Student: A lysine sits at the rim of a broad hydrophobic patch on our target, a Maf-like protein from Eumetazoa. How does the starting minibinder meet that site?

Target sequence: MLQPVMHILKQKTIILASGSPRRKELIENIGLKVILCPSLFEENLDPKSFDSFSAFVEETALQKVLEVEKRLLSEGKKPDVVIGADTMVALGTEMFGKPTSEAEAFTMLSRLSGRGHTVYTGVVIKTDDKIVKFTEKTNVFFGNVDDEQIKGYIATGEPM

Starting binder: DRPMSYEANGYTITVELEEDEKNPGSRTLRIYVRAPGETTRTRVLEVRNFNRARDLSKAAAALMRLKDRGILSDDDVILLFFGKVFLTQ

Tutor: Every structure and binding outcome here is a computed prediction, and none is measured. That lysine, target K130, forms a salt bridge with binder D76. From the same helix, the binder's second, I78, L79, F81, F82, F86 and L87 cover nonpolar residues on the target's helices and strands. The binder's first helix lies against the target's N-terminal stretch. Each candidate is made from the template, meaning the best design so far.

Student: What happens with D74N/F86N?

Tutor: Predicted binding is weaker, so the template stays. Both swaps are in the second helix. Position 74 touches target I8 either way, but where F86 rests against target L26, I27 and I30, asparagine only grazes the isoleucines. Putting a small polar group on that greasy surface is the likely cost, though the swaps aren't separated.

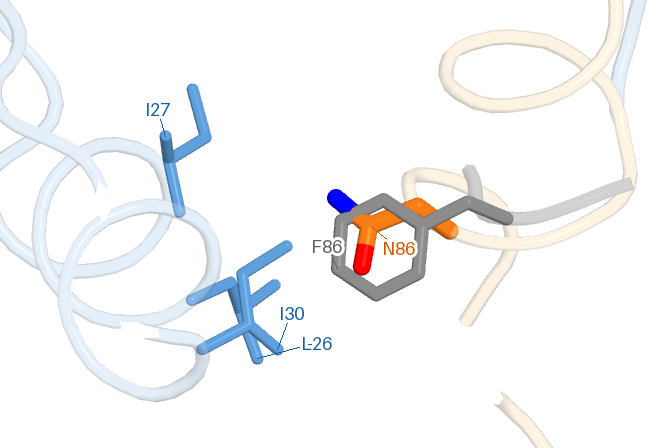
F86N is shown near target L26, I27 and I30, with the old side chain gray, the new one orange and target residues blue. Dashes in these pictures mark polar contacts in a single prediction; the text follows the consensus of the predictions, so the two can differ.

Student: And I78E/G83M, in the same helix?

Tutor: Predicted affinity decreases. Binder I78 nestles among target I8, L9, K12 and V81, while glutamate keeps only L9 and K12. Methionine reaches target V132 and F134, which glycine hardly meets. A charge in nonpolar surroundings may outweigh that gain, or the added bulk may shift the helix.

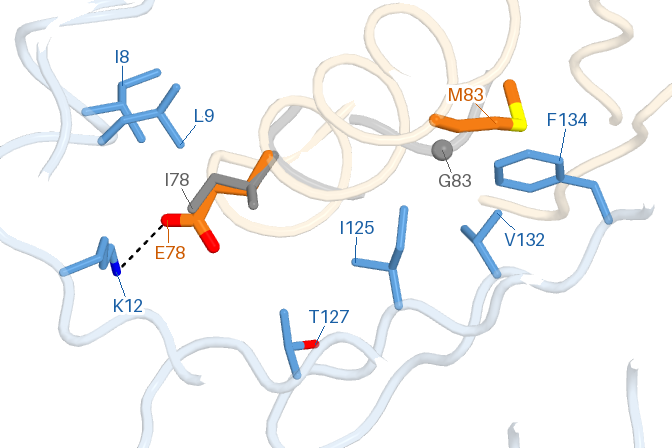
I78E/G83M appears with target I8, L9, K12, I125, T127, V132 and F134.

Student: How does A60L/L87R fare?

Tutor: Predicted binding is greatly reduced. In the template, A60 of the first helix sits against target L2 and V5, and L87 meets target I83. The candidate can't be placed reliably, so there are no new contacts to read. Crowding at 60 and charge at 87 are both only guesses.

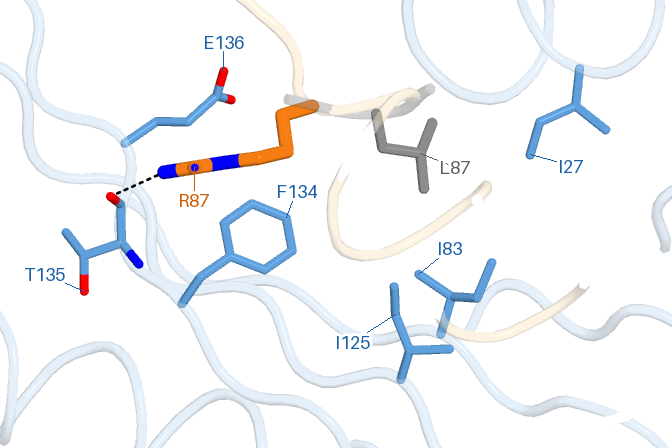
L87R is drawn with target I27, I83, I125, F134, T135 and E136.

Student: What about R2N/E7Y, near the binder's N-terminus?

Tutor: Predicted binding is essentially unchanged, and neither swap is kept. Loop residue R2 gives up its salt bridge to target E58, while strand position 7 only skims target K130 before and after. That bridge appears dispensable.

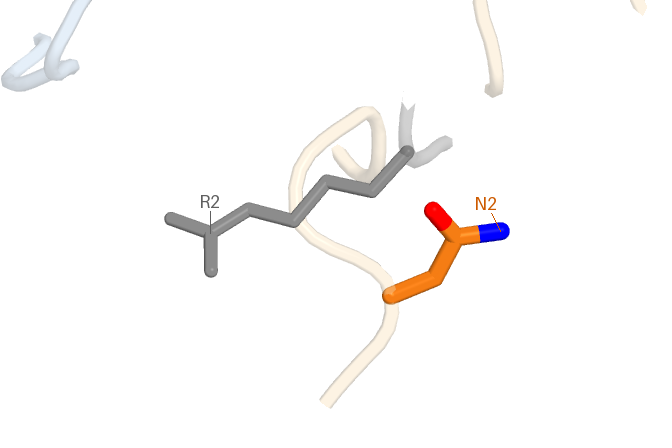
R2N is shown with the old binder laid onto the new pose and no target residue close enough to draw.

Student: What does M64I do?

Tutor: Predicted affinity stays about level. From the first helix, methionine touches target P4, V5 and I8. The shorter isoleucine keeps P4 and V5, which seems sufficient, but the template retains M64.

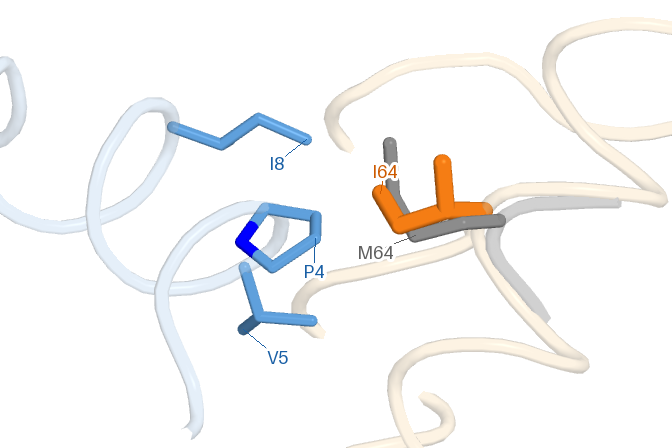
M64I is shown beside target P4, V5 and I8.

Student: How about F86Y/L87R?

Tutor: Predicted binding is reduced. Tyrosine hydrogen-bonds to the backbone of target L26 and keeps I30, but loses I27. Arginine leaves target I83 for F134 and a salt bridge with E136. Polar groups must shed water to pair up, so the new bonds may not repay the lost hydrophobic contact.

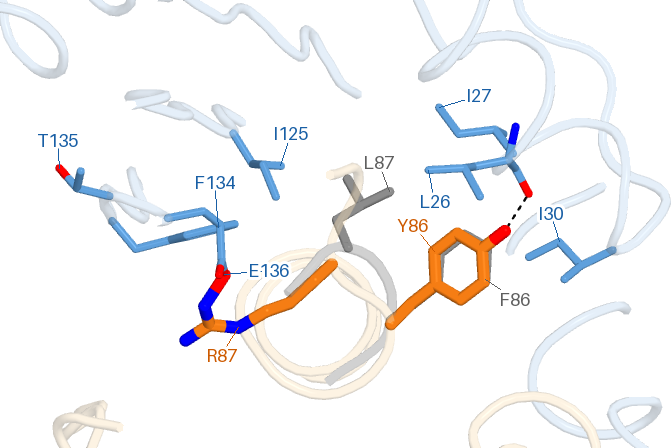
F86Y/L87R appears with target L26, I27, I30, I125, F134, T135 and E136.

Student: And L56V, in the first helix?

Tutor: Predicted binding is about the same, so L56 stays. Both side chains reach target L2, suggesting that a smaller hydrophobic residue serves here too.

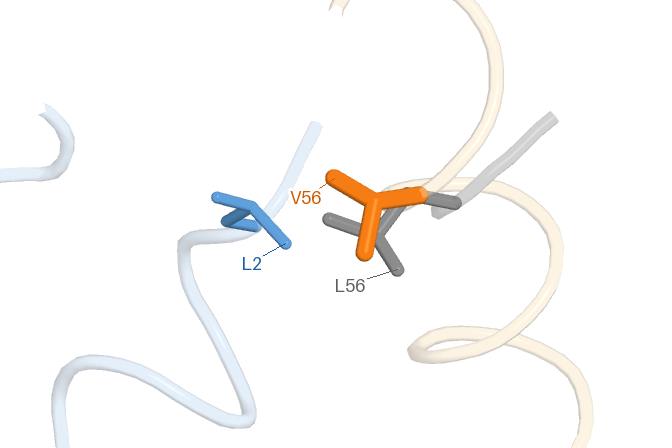
L56V is drawn next to target L2.

Student: What comes of K84R/Q89N?

Tutor: Predicted binding is improved, and this candidate becomes the template. In the second helix, K84 leans on target V132, whereas arginine hydrogen-bonds to the backbone of target K133. At the binder's tip, Q89 brushes target L26 and E136, and asparagine brushes only E136. The new bond could help, but neither swap can be credited alone.

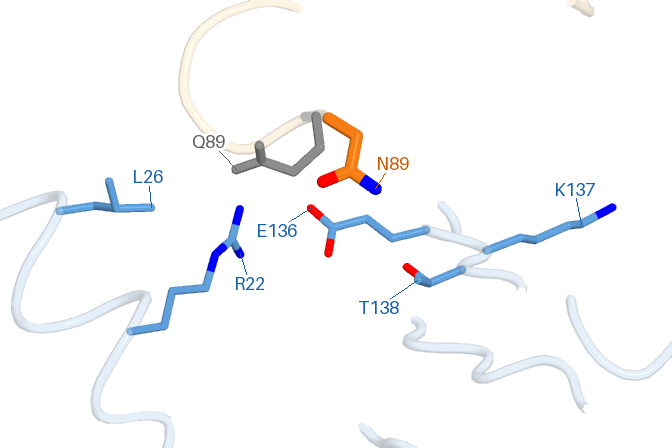
Q89N is shown with target R22, L26, E136, K137 and T138.

Student: What does I78N do to that template?

Tutor: Predicted affinity decreases sharply. Isoleucine fills the space among target I8, L9, K12 and V81, and with asparagine no trustworthy bound arrangement emerges. This swap comes alone, so the loss belongs to position 78, probably because a polar amide can't replace a hydrophobic anchor.

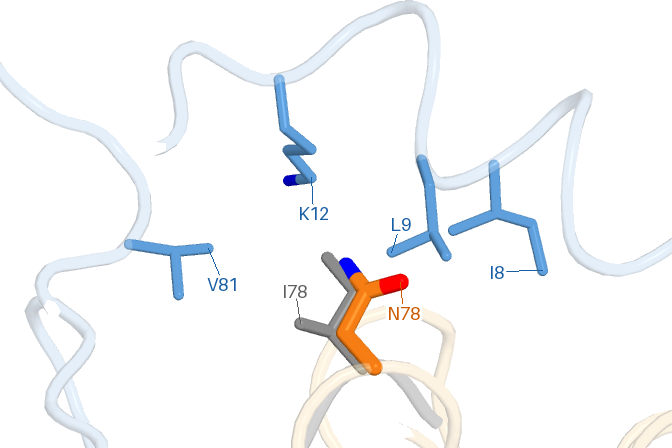
I78N appears among target I8, L9, K12 and V81.

Student: And F86I/T88S?

Tutor: Predicted binding is weaker. Isoleucine at 86 holds target I30 but lets go of L26 and I27. Nearby, binder T88 lies against target F134, while serine only skirts R22 and E136. Both side chains shrink, and either could leave nonpolar surface less well covered.

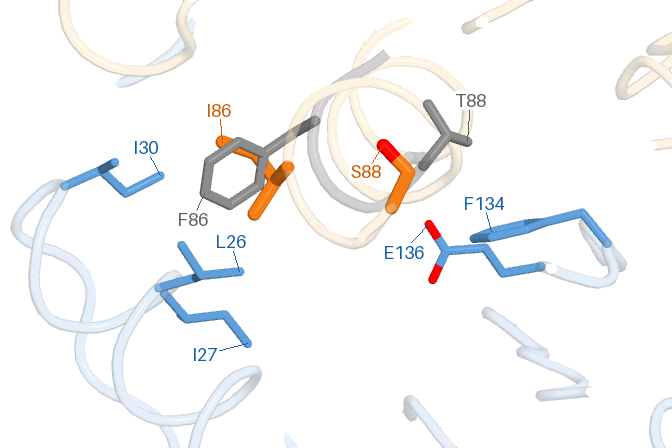
F86I/T88S is drawn with target L26, I27, I30, F134 and E136.

Student: What if the pairing is R65M/F86I?

Tutor: Then predicted binding is much weaker. I86 again keeps only target I30, and binder T88 slips off target F134. Position 65, in the first helix, makes no lasting target contact in either form, so the contacts don't explain the larger drop. Losing the aromatic ring is the shared suspect.

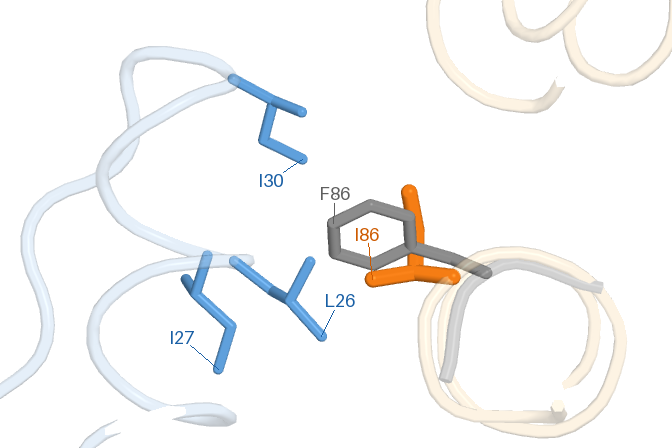
F86I is shown against target L26, I27 and I30.

Student: How does R84T turn out?

Tutor: Predicted affinity increases, so T84 joins N89 in the template. The backbone bond to target K133 disappears, and threonine has no persistent target partner, so that bond evidently isn't essential. Elsewhere, binder M4, L79 and F82 gain target V132, I131 and V81 respectively, while binder L56, F86 and L87 lose target L2, I30 and I83. The binder may settle differently, but the contacts offer no clear cause.

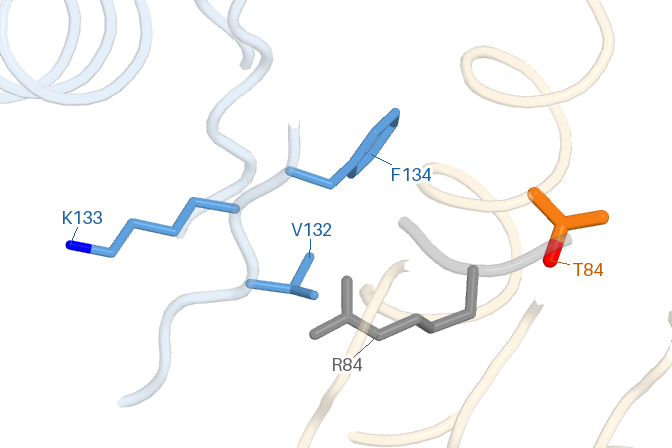
R84T appears beside target V132, K133 and F134.

Student: What about P3S, in the binder's opening loop?

Tutor: Predicted binding is effectively unchanged, and proline stays. Serine just reaches target F134, where proline has no regular contact, and binder R2 gains a salt bridge with target E136. Again, a bridge from R2 seems to matter little.

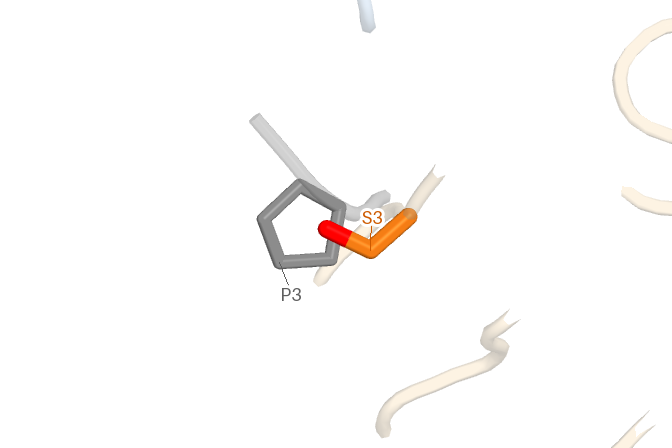
P3S is shown with no target residue near enough to draw.

Student: And D1E/I78E?

Tutor: There is a large decrease in predicted affinity. Position 1 loosens its contact with target K137. E78 forms a salt bridge with target K12 and still touches L9 and V81, but loses I8. Given the result for I78N, I suspect that the bridge can't offset burying a carboxylate, although D1E may contribute.

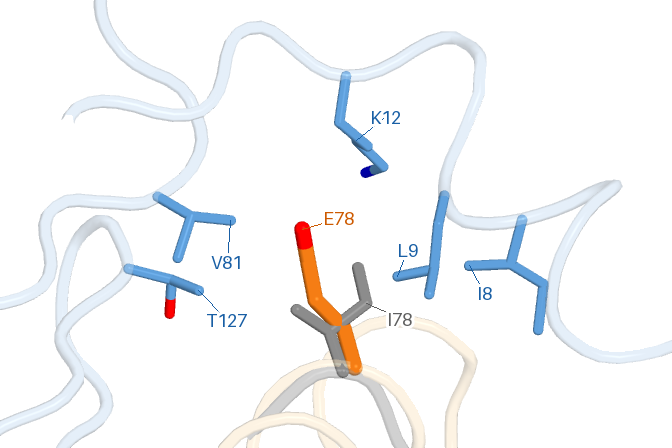
I78E is drawn with target I8, L9, K12, V81 and T127.

Student: What does G83R do by itself?

Tutor: It reduces predicted binding. Glycine scarcely meets target I125 and F134, while arginine presses against V132 and F134. Binder F86 moves from target V123 toward I125 and F134, and binder L87 loses F134. A long side chain here may displace its neighbours, which would also fit the earlier G83M candidate.

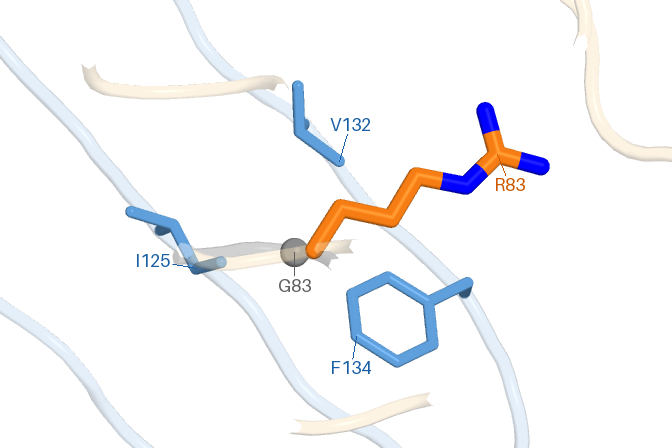
G83R is shown near target I125, V132 and F134.

Student: How does D75E/L87M compare?

Tutor: Predicted affinity is about the same, and neither swap carries forward. Binder D75 touches target T127. Glutamate adds hydrogen bonds to T127 and the backbone of D129, plus contact with K130, yet remains near the negative charge of target D129. Methionine meets target F134 just as leucine does. The extra polar bonds bring no evident net gain.

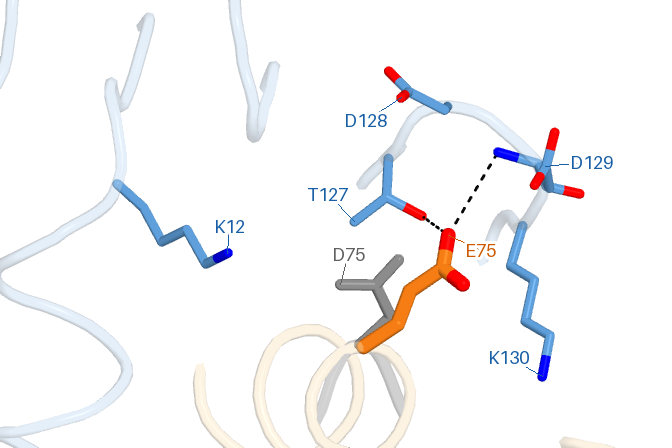
D75E appears with target K12, T127, D128, D129 and K130.

Student: What happens with S73D/F82L?

Tutor: Predicted binding is stronger, and both swaps enter the template. In the loop before the second helix, serine's hydrogen bond to target K130 becomes aspartate's salt bridge. Leucine at 82 keeps target L9 and I125 but gives up I14, L32, V81 and I83, while binder V85 gains target I30 and binder D76 nestles against K130. Charge pairing, an easier fit for the helix, or both could be responsible.

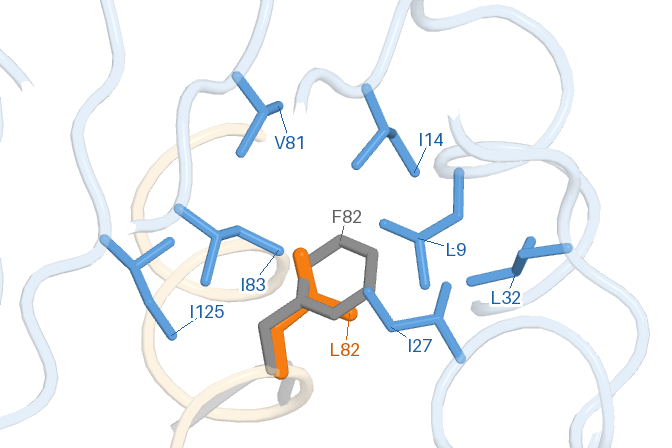
F82L is drawn among target L9, I14, I27, L32, V81, I83 and I125.

Student: And M4I/I78L?

Tutor: Predicted affinity decreases, so neither is kept. Strand position 4 touches target V132 and F134 either way. Leucine at 78 keeps target L9, K12 and V81 but misses I8, and binder L82 loses target L9. Shape may therefore matter at 78 as well as hydrophobicity, though M4I can't be ruled out.

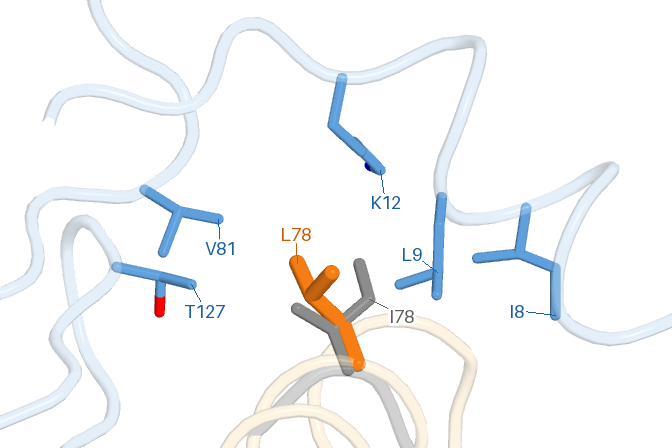
I78L is shown with target I8, L9, K12, V81 and T127.

Student: Which design comes out best overall?

Tutor: The one carrying S73D/F82L/K84T/Q89N relative to the start. Its predicted binding is far stronger than the starting binder's, and its interface is modelled with confidence.

Final binder: DRPMSYEANGYTITVELEEDEKNPGSRTLRIYVRAPGETTRTRVLEVRNFNRARDLSKAAAALMRLKDRGILDDDDVILLFLGTVFLTN

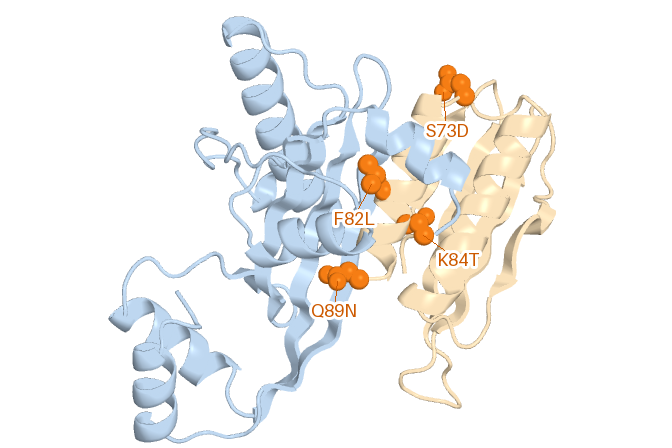
The whole final complex shows the target in pale blue and the binder in pale orange, with side chains that differ from the start as orange spheres.

Student: So what does this target want from a binder?

Tutor: The predictions favor a helix with a well-fitted hydrophobic face. The clearest preference is isoleucine at binder 78, against target I8, L9, K12 and V81. Phenylalanine is favored at 86, beside target L26, I27, V123 and F134, though its replacements all come with another swap. Binder L79, F81, L82, V85 and L87 complete that face. Alongside it, binder A60 and M64 cover the target's N-terminal stretch, and binder M4 and Y6 meet the strand around target V132.

At the rim, they favor acidic binder residues, D73 and D76, next to target K130, with the gain from D73 inseparable from that of L82. Threonine is preferred to arginine at binder 84. They argue against polar or charged residues at 78, smaller or more polar ones at 86, long side chains in place of G83 and, less certainly, arginine at 87. Wherever a new salt bridge or hydrogen bond comes with replacing I78 or F86, predicted binding is weaker.